Scientist: The target is a glycosyltransferase family 2 protein from Lactobacillaceae.

Target sequence: MATSKLTIVVPAYNEEEVLTSSVQKLLAVEDQIAAQTVLGQRADILIVDEGSMDHTWDIIEKLHAMNSRVRGLRFSRNFGHQSALIAGMSEAVKTADMIVTIDADLQDDPDKIGDMVDAYADGADIVYGVRNNRETDSWFKRTPAQGYY

Starting nanobody: QVQLVESGGGLVQTGGSLRLSCAASGRTSRIYLVGWFRQAPGKEREFVSSITWRGGNTFYANSVKGRFTISRDNAKNTVYLQMNSLKAEDTAVYYCAALYPLTDNTPLRVFRAYWGQGTQVTVSS

Backbone model:
């Protein structure tokens, strides 16, 4: 029986300095999710190279060789961030039930992914913002009226 | 929660045209993106075209650019794929899919994919 699959889509443009550490962190997050949900048991990472001119693609190839859960898409040149996201999401949707997008520099807290997956597993339709830590989340409670009937 | 229903498939001669429809129902106002995908026997599923729900920005696979046009009818919550100049290699089951955001107003975005059932397109000589 096929289980639900999570794909993390990571657009990257000239990210040679951070990409390895960012992907290692995301893999660790997926491992934590796998301990708690079926979504994490088949989770992968799809890196979308936006047409980088540095060693970003070489790093993607190395990460894939080291871990088949890391996959890549490459543009021949930079067609813009939105195009990379759409391409990545269009590829991910072929096999994933849940898709998370996050930039390669991890300025957004990747540990929030676990909280969002937990909310999805509990049947939540919309999750507004997940705090970076429990002390600072003042916007977590906001919900749109039409999202709840 | 969104339901998608494809229609408009059929048998058509090379050089002919078909229009596929993907009717969305449920909580459609939040849809981010609708895409068309296709899968021929013995091949992997491939991207055909997509349109953003807001703004109507369109994207096409190179193999269909200039022949296929994606559009949305806002009043009917329906996405169309107009397929012209059809070729034998366009024969496939065509699926629509919608990406529905589970998060709002946050840089970290989480989406759920919803799929239609598929509609067969057969192009014969």

Colleague: Every structure and outcome here is a computed prediction, not a laboratory measurement.

Scientist: Numbering each chain sequentially, take Arg109Tyr in the nanobody's CDR3. The arginine forms a backbone-to-backbone hydrogen bond with target strand residue Thr101. What happens?

Colleague: The calculation disfavors it, so the starting nanobody remains the working design. Tyrosine keeps that bond, adds another to Thr101 and meets target Arg134. But the pose shifts and binder Phe111 leaves Thr101, so the ring may gain contacts at the expense of overall fit.

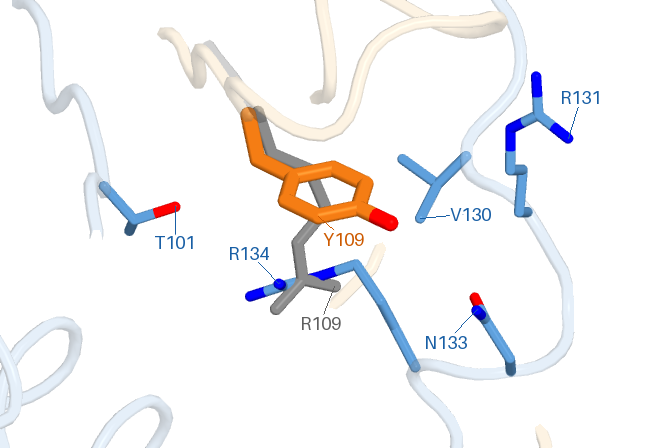
Arg109Tyr near target Thr101 and Arg134, with the old binder overlaid on the new pose, the old side chain gray, the new one orange and target residues blue. Each close-up shows one of several predicted models, with close polar atoms joined by dashes; a bond that most other predictions lack is treated as absent in the text.

Scientist: What about Phe59Val in CDR2 with Arg112Tyr in CDR3? The old residues rest against target Ile86 and Tyr120, respectively.

Colleague: The pair is predicted to be neutral and is not kept. Valine still reaches Ile86, while tyrosine retains Tyr120 and adds target Asp97. Binder Phe111 again leaves Thr101, so that loss alone probably doesn't explain the previous result.

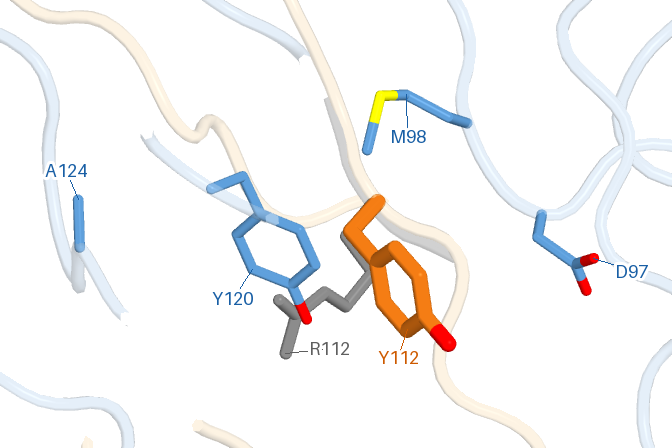
Arg112Tyr with target Asp97, Met98 and Tyr120.

Scientist: And Tyr100Arg in CDR3, where the tyrosine only grazes target Asp125?

Colleague: This mutant outperforms in silico and becomes the working design. The pose moves, yet arginine finds no lasting partner. Positive charge near an aspartate might help, but the contacts don't establish why.

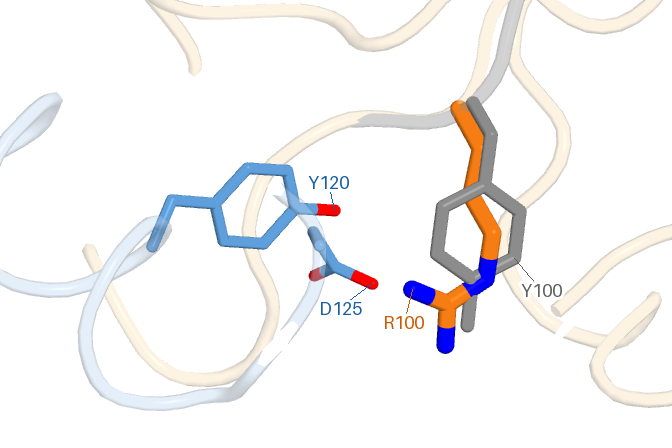
Tyr100Arg near target Tyr120 and Asp125.

Scientist: Consider Tyr32Phe in CDR1 with Phe111Leu. Tyr32 lies against target helix residues Ile86 and Met89. Phe111 touches Met89 and target Ile99, and pairs with the Ile99 backbone.

Colleague: Together they are expected to hurt badly, and both are dropped. Leucine preserves its contacts, but Phe32 holds only Met89. In the shifted pose, binder Arg27 gains target Asp125, while binder Leu33 loses Ile86 and Phe59 loses target Ser83. A looser hold on the helix may be responsible, though neither mutation can be singled out.

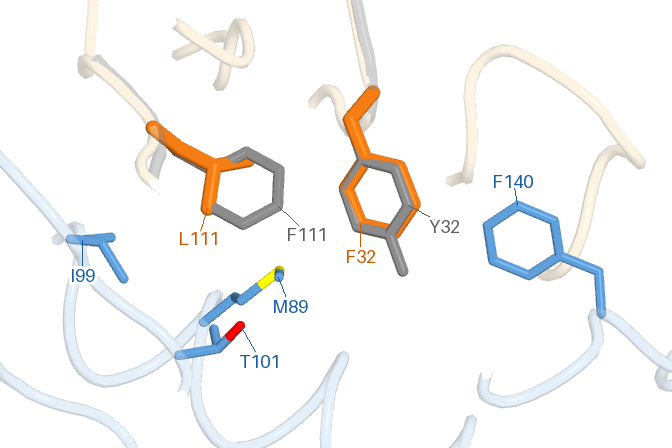
Phe111Leu and Tyr32Phe with target Met89, Ile99 and Thr101, the old binder overlaid on the new pose.

Scientist: How does Tyr114Asn fare? That CDR3 tyrosine has no consistent contact with the target.

Colleague: It is predicted to be deleterious and is discarded. Asparagine makes no steady contact either, and new contacts elsewhere, including a salt bridge from binder Arg100 to target Asp125, don't explain the decline. Perhaps the ring supports the loop's own shape.

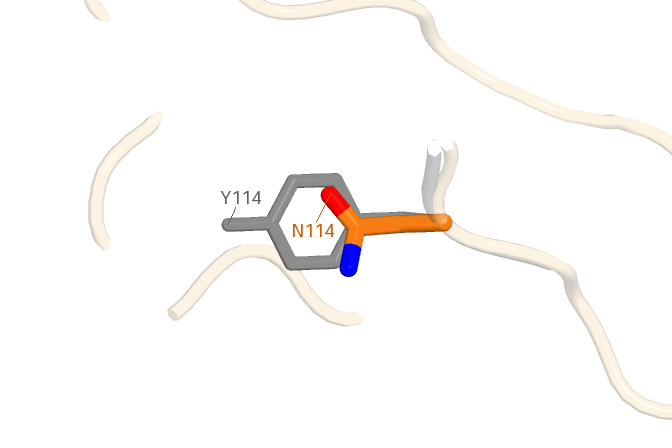
Tyr114Asn, with the old binder overlaid on the new pose and no target residue close enough to draw.

Scientist: Take Asn57Thr in CDR2 with Leu108Ile in CDR3. In the working design, Asn57 just brushes target Gln82, and Leu108 just brushes target Thr101.

Colleague: The calculation favors this mutant, and both mutations join the working design. Thr57 has no stable partner, but as the pose adjusts, Ile108 settles against target Ile102, Asp108, Ile113 and Met116. A branched hydrocarbon plausibly suits that mostly hydrophobic pocket, although the threonine could also contribute.

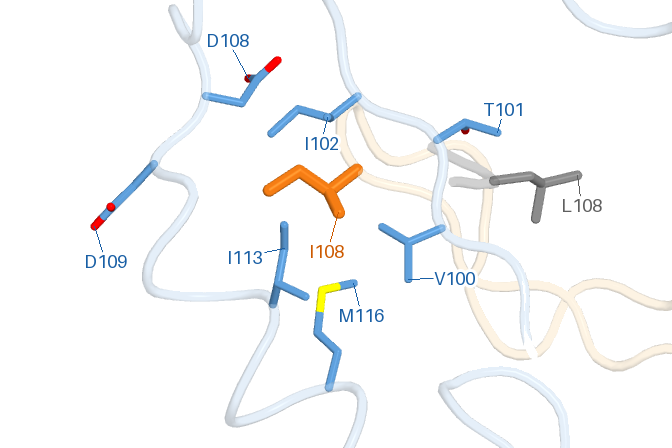
Leu108Ile among target Ile102, Asp108, Ile113 and Met116, the old binder overlaid on the new pose.

Scientist: What of Arg27His in CDR1? The arginine currently has no steady target contact.

Colleague: The calculation is indifferent, so arginine stays. The pose shifts, but histidine doesn't engage either, suggesting this position contributes little.

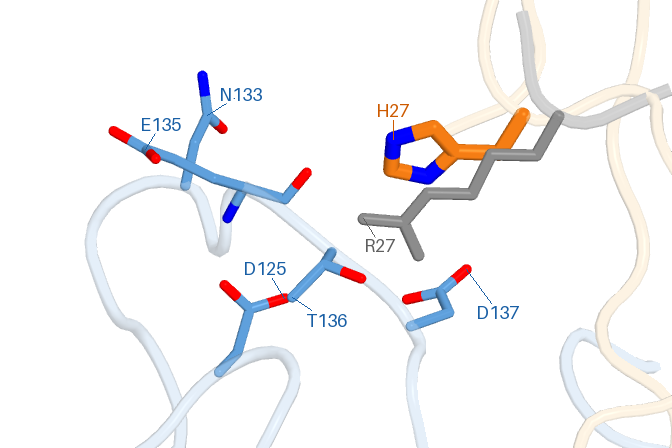
Arg27His near target Asp125, Glu135 and Asp137.

Scientist: And Ile108Val, where the isoleucine touches target Ile102, Asp108, Ile113 and Met116?

Colleague: That underperforms in silico, and isoleucine is retained. The pose changes and valine, one carbon smaller, loses Ile113 while keeping the others. It probably leaves the pocket underfilled.

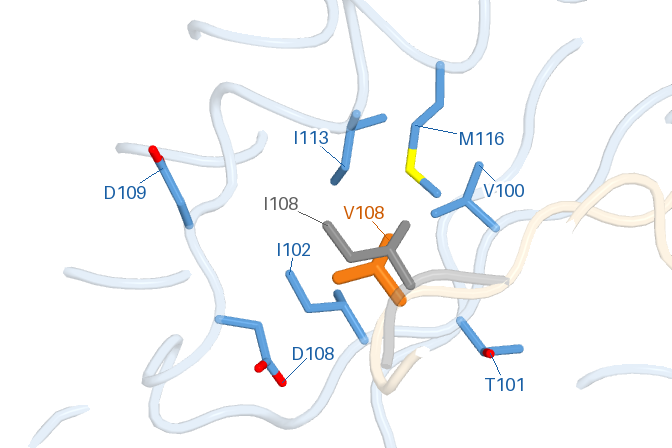
Ile108Val among target Ile102, Asp108, Ile113 and Met116.

Scientist: Suppose CDR3 takes Pro101Gln and Arg109Met. The proline has no regular target contact, and the arginine has its backbone bond to target Thr101.

Colleague: These are predicted to be beneficial, and both enter the working design. The pose shifts, but Gln101 remains unengaged and Met109 keeps the same bond, so the contacts offer no explanation. Removing proline's backbone constraint might let the loop settle better, but the two effects aren't separated.

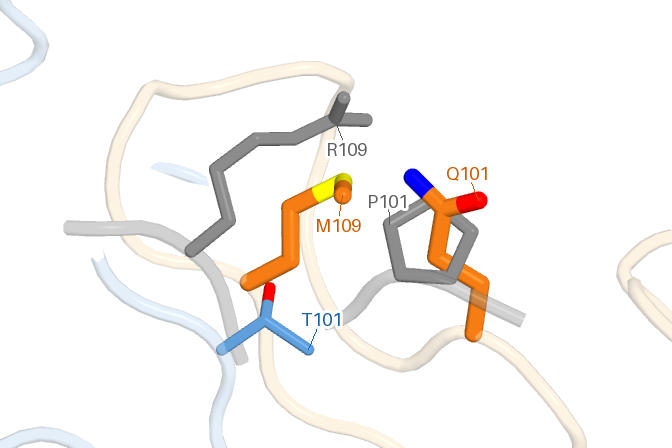
Arg109Met and Pro101Gln near target Thr101.

Scientist: What about Arg30Lys in CDR1 with Phe111Leu? Arg30 has no firm contact. Phe111 now sits against target Met89 and Thr101, with its backbone bonded to target Ile99.

Colleague: Little change is expected, and neither is adopted. Lysine also lacks a partner. Leucine keeps Met89 and the backbone bond, trading side-chain contact with Thr101 for Ile99, while binder Leu33 gains Met89 and Met109 leans on Thr101. An aliphatic residue seems tolerable at 111 in this setting.

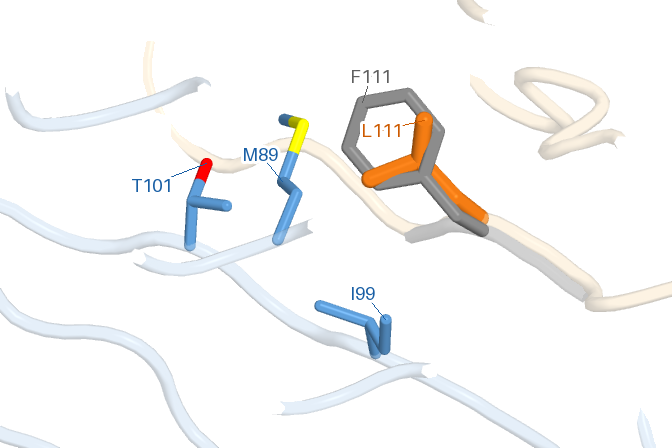
Phe111Leu with target Met89, Ile99 and Thr101.

Scientist: Now Met109Arg with Ala113Pro in CDR3. Met109 bonds to the target's Thr101 backbone, while Ala113 touches target loop residue Asp97 and bonds to its backbone.

Colleague: In silico it performs about as well, so the working design stands. Arginine preserves the Thr101 bond. Proline, lacking an amide hydrogen, gives up the Asp97 bond but nestles against Asp97 and target Val93, which may compensate.

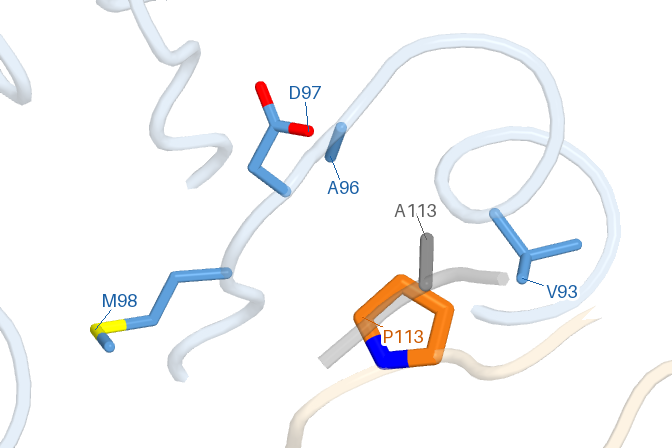
Ala113Pro beside target Val93 and Asp97.

Scientist: How about Ile108Trp with Ala113Met? Ile108 occupies the pocket of target Ile102, Asp108, Ile113 and Met116, and Ala113 has its contact and bond with target Asp97.

Colleague: The calculation strongly disfavors them, and both are left out. Tryptophan adds target Val100, Asp109 and Trp139, while methionine touches Val93 and Asp97 without the bond. The pose shifts, and despite gains elsewhere, binder Tyr32 loses target Ile86, Leu99 loses target Ile99, and Leu102 loses its bond to target Tyr120. The added bulk may pry the interface out of position, though either mutation could be responsible.

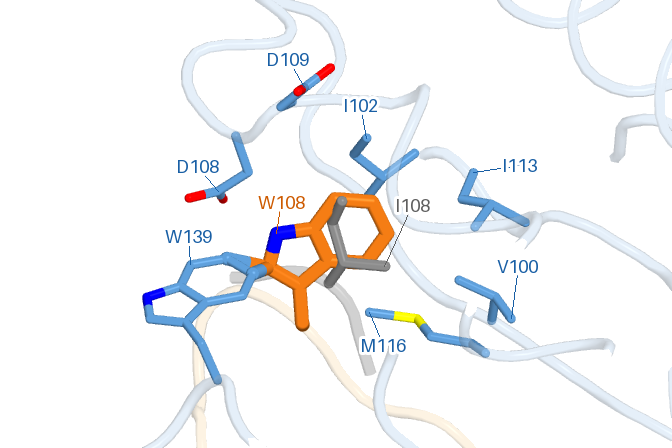
Ile108Trp among target Ile102, Ile113, Met116 and Trp139.

Scientist: And Met109Arg with Arg112Ile? Met109 has the backbone bond to target Thr101, and Arg112 hydrogen-bonds to the backbone of target Tyr120.

Colleague: The predicted effect is neutral, so neither carries forward. The Thr101 bond survives, and isoleucine replaces a polar link with packing against Tyr120 and target Met98. As the pose moves, binder Leu102 swaps its Tyr120 bond for one with target Val127. Arginine has now returned twice without evident cost, hinting that methionine isn't essential at 109.

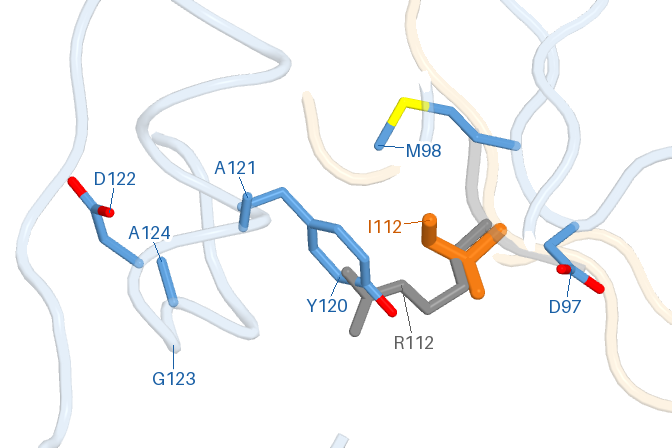
Arg112Ile with target Met98 and Tyr120.

Scientist: Consider Leu33Tyr in CDR1 with Phe59Gln. Both old residues touch target Ile86, and Phe59 also meets target Ser83.

Colleague: They are expected neither to help nor to hurt, and are set aside. Both keep Ile86. Tyrosine also touches and hydrogen-bonds to target Ser90, and glutamine bonds to the Ser83 backbone. Binder Tyr32 loses Ile86 in the altered pose, however, and the new bonds may merely replace bonds to water.

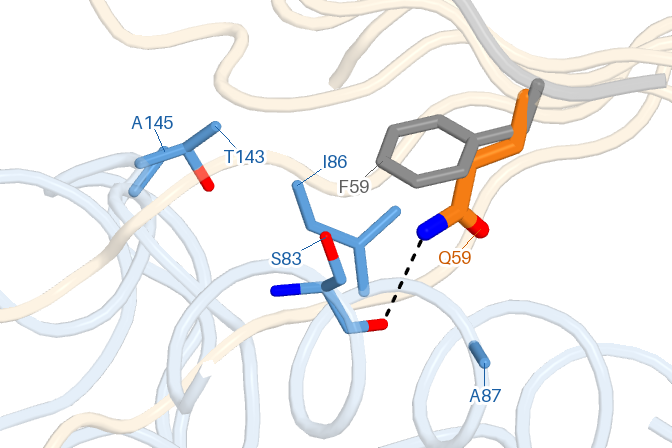
Phe59Gln near target Ser83 and Ile86.

Scientist: What does Tyr32Phe with Phe59Asp do? Tyr32 contacts target Ile86 and Met89, and Phe59 contacts target Ser83 and Ile86.

Colleague: This mutant matches the working design in silico without replacing it. The pose shifts, Phe32 keeps only Met89, Asp59 has no steady contact, and binder Arg112 loses its bond to target Tyr120. Those contacts appear dispensable here. Since Tyr32Phe and Phe111Leu are each tolerated in other company, their earlier large penalty may reflect their combination or the earlier background.

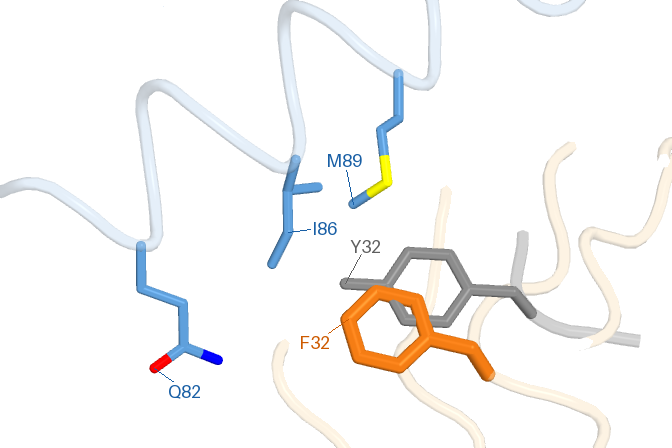
Tyr32Phe with target Gln82, Ile86 and Met89.

Scientist: Which design comes out best overall?

Colleague: The one carrying Asn57Thr, Tyr100Arg, Pro101Gln, Leu108Ile and Arg109Met. It far outperforms the start in silico, with a confidently predicted interface.

Final nanobody: QVQLVESGGGLVQTGGSLRLSCAASGRTSRIYLVGWFRQAPGKEREFVSSITWRGGTTFYANSVKGRFTISRDNAKNTVYLQMNSLKAEDTAVYYCAALRQLTDNTPIMVFRAYWGQGTQVTVSS

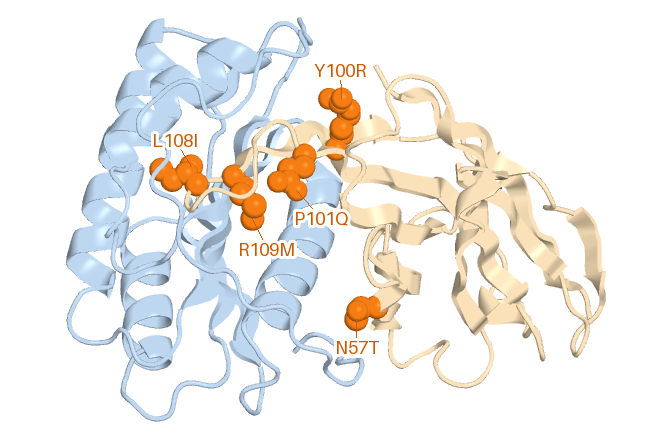
The final complex, with the target pale blue, the binder pale orange and side chains that differ from the start as orange spheres.

Scientist: So what does this target want from a binder?

Colleague: The predictions favor a CDR3 that pairs with the target's backbone, binder 109 to Thr101 and binder 111 to Ile99, with hydrophobic side chains alongside. Isoleucine suits position 108, reaching target Ile102, Ile113 and Met116. Binder Val110 covers target Met98, Val100 and Met116, and Phe111, or leucine in some settings, covers target Met89.

Binder Tyr32, Leu33, Phe37, Phe47, Leu99 and Trp115 lay largely nonpolar surfaces along the target helix from Ile86 to Val93, while Leu102 and Thr103 meet target Tyr120, though most of these were never varied. Binder positions 27, 59 and 112 look permissive. Away from direct contact, the calculations prefer Arg100 and Tyr114, and favor Thr57 and Gln101 within their pairs.

They argue against valine at 108, tyrosine at 109 and asparagine at 114, and especially against combining Trp108 with Met113 or Phe32 with Leu111. A snug fit appears to matter more to predicted binding than extra contacts do.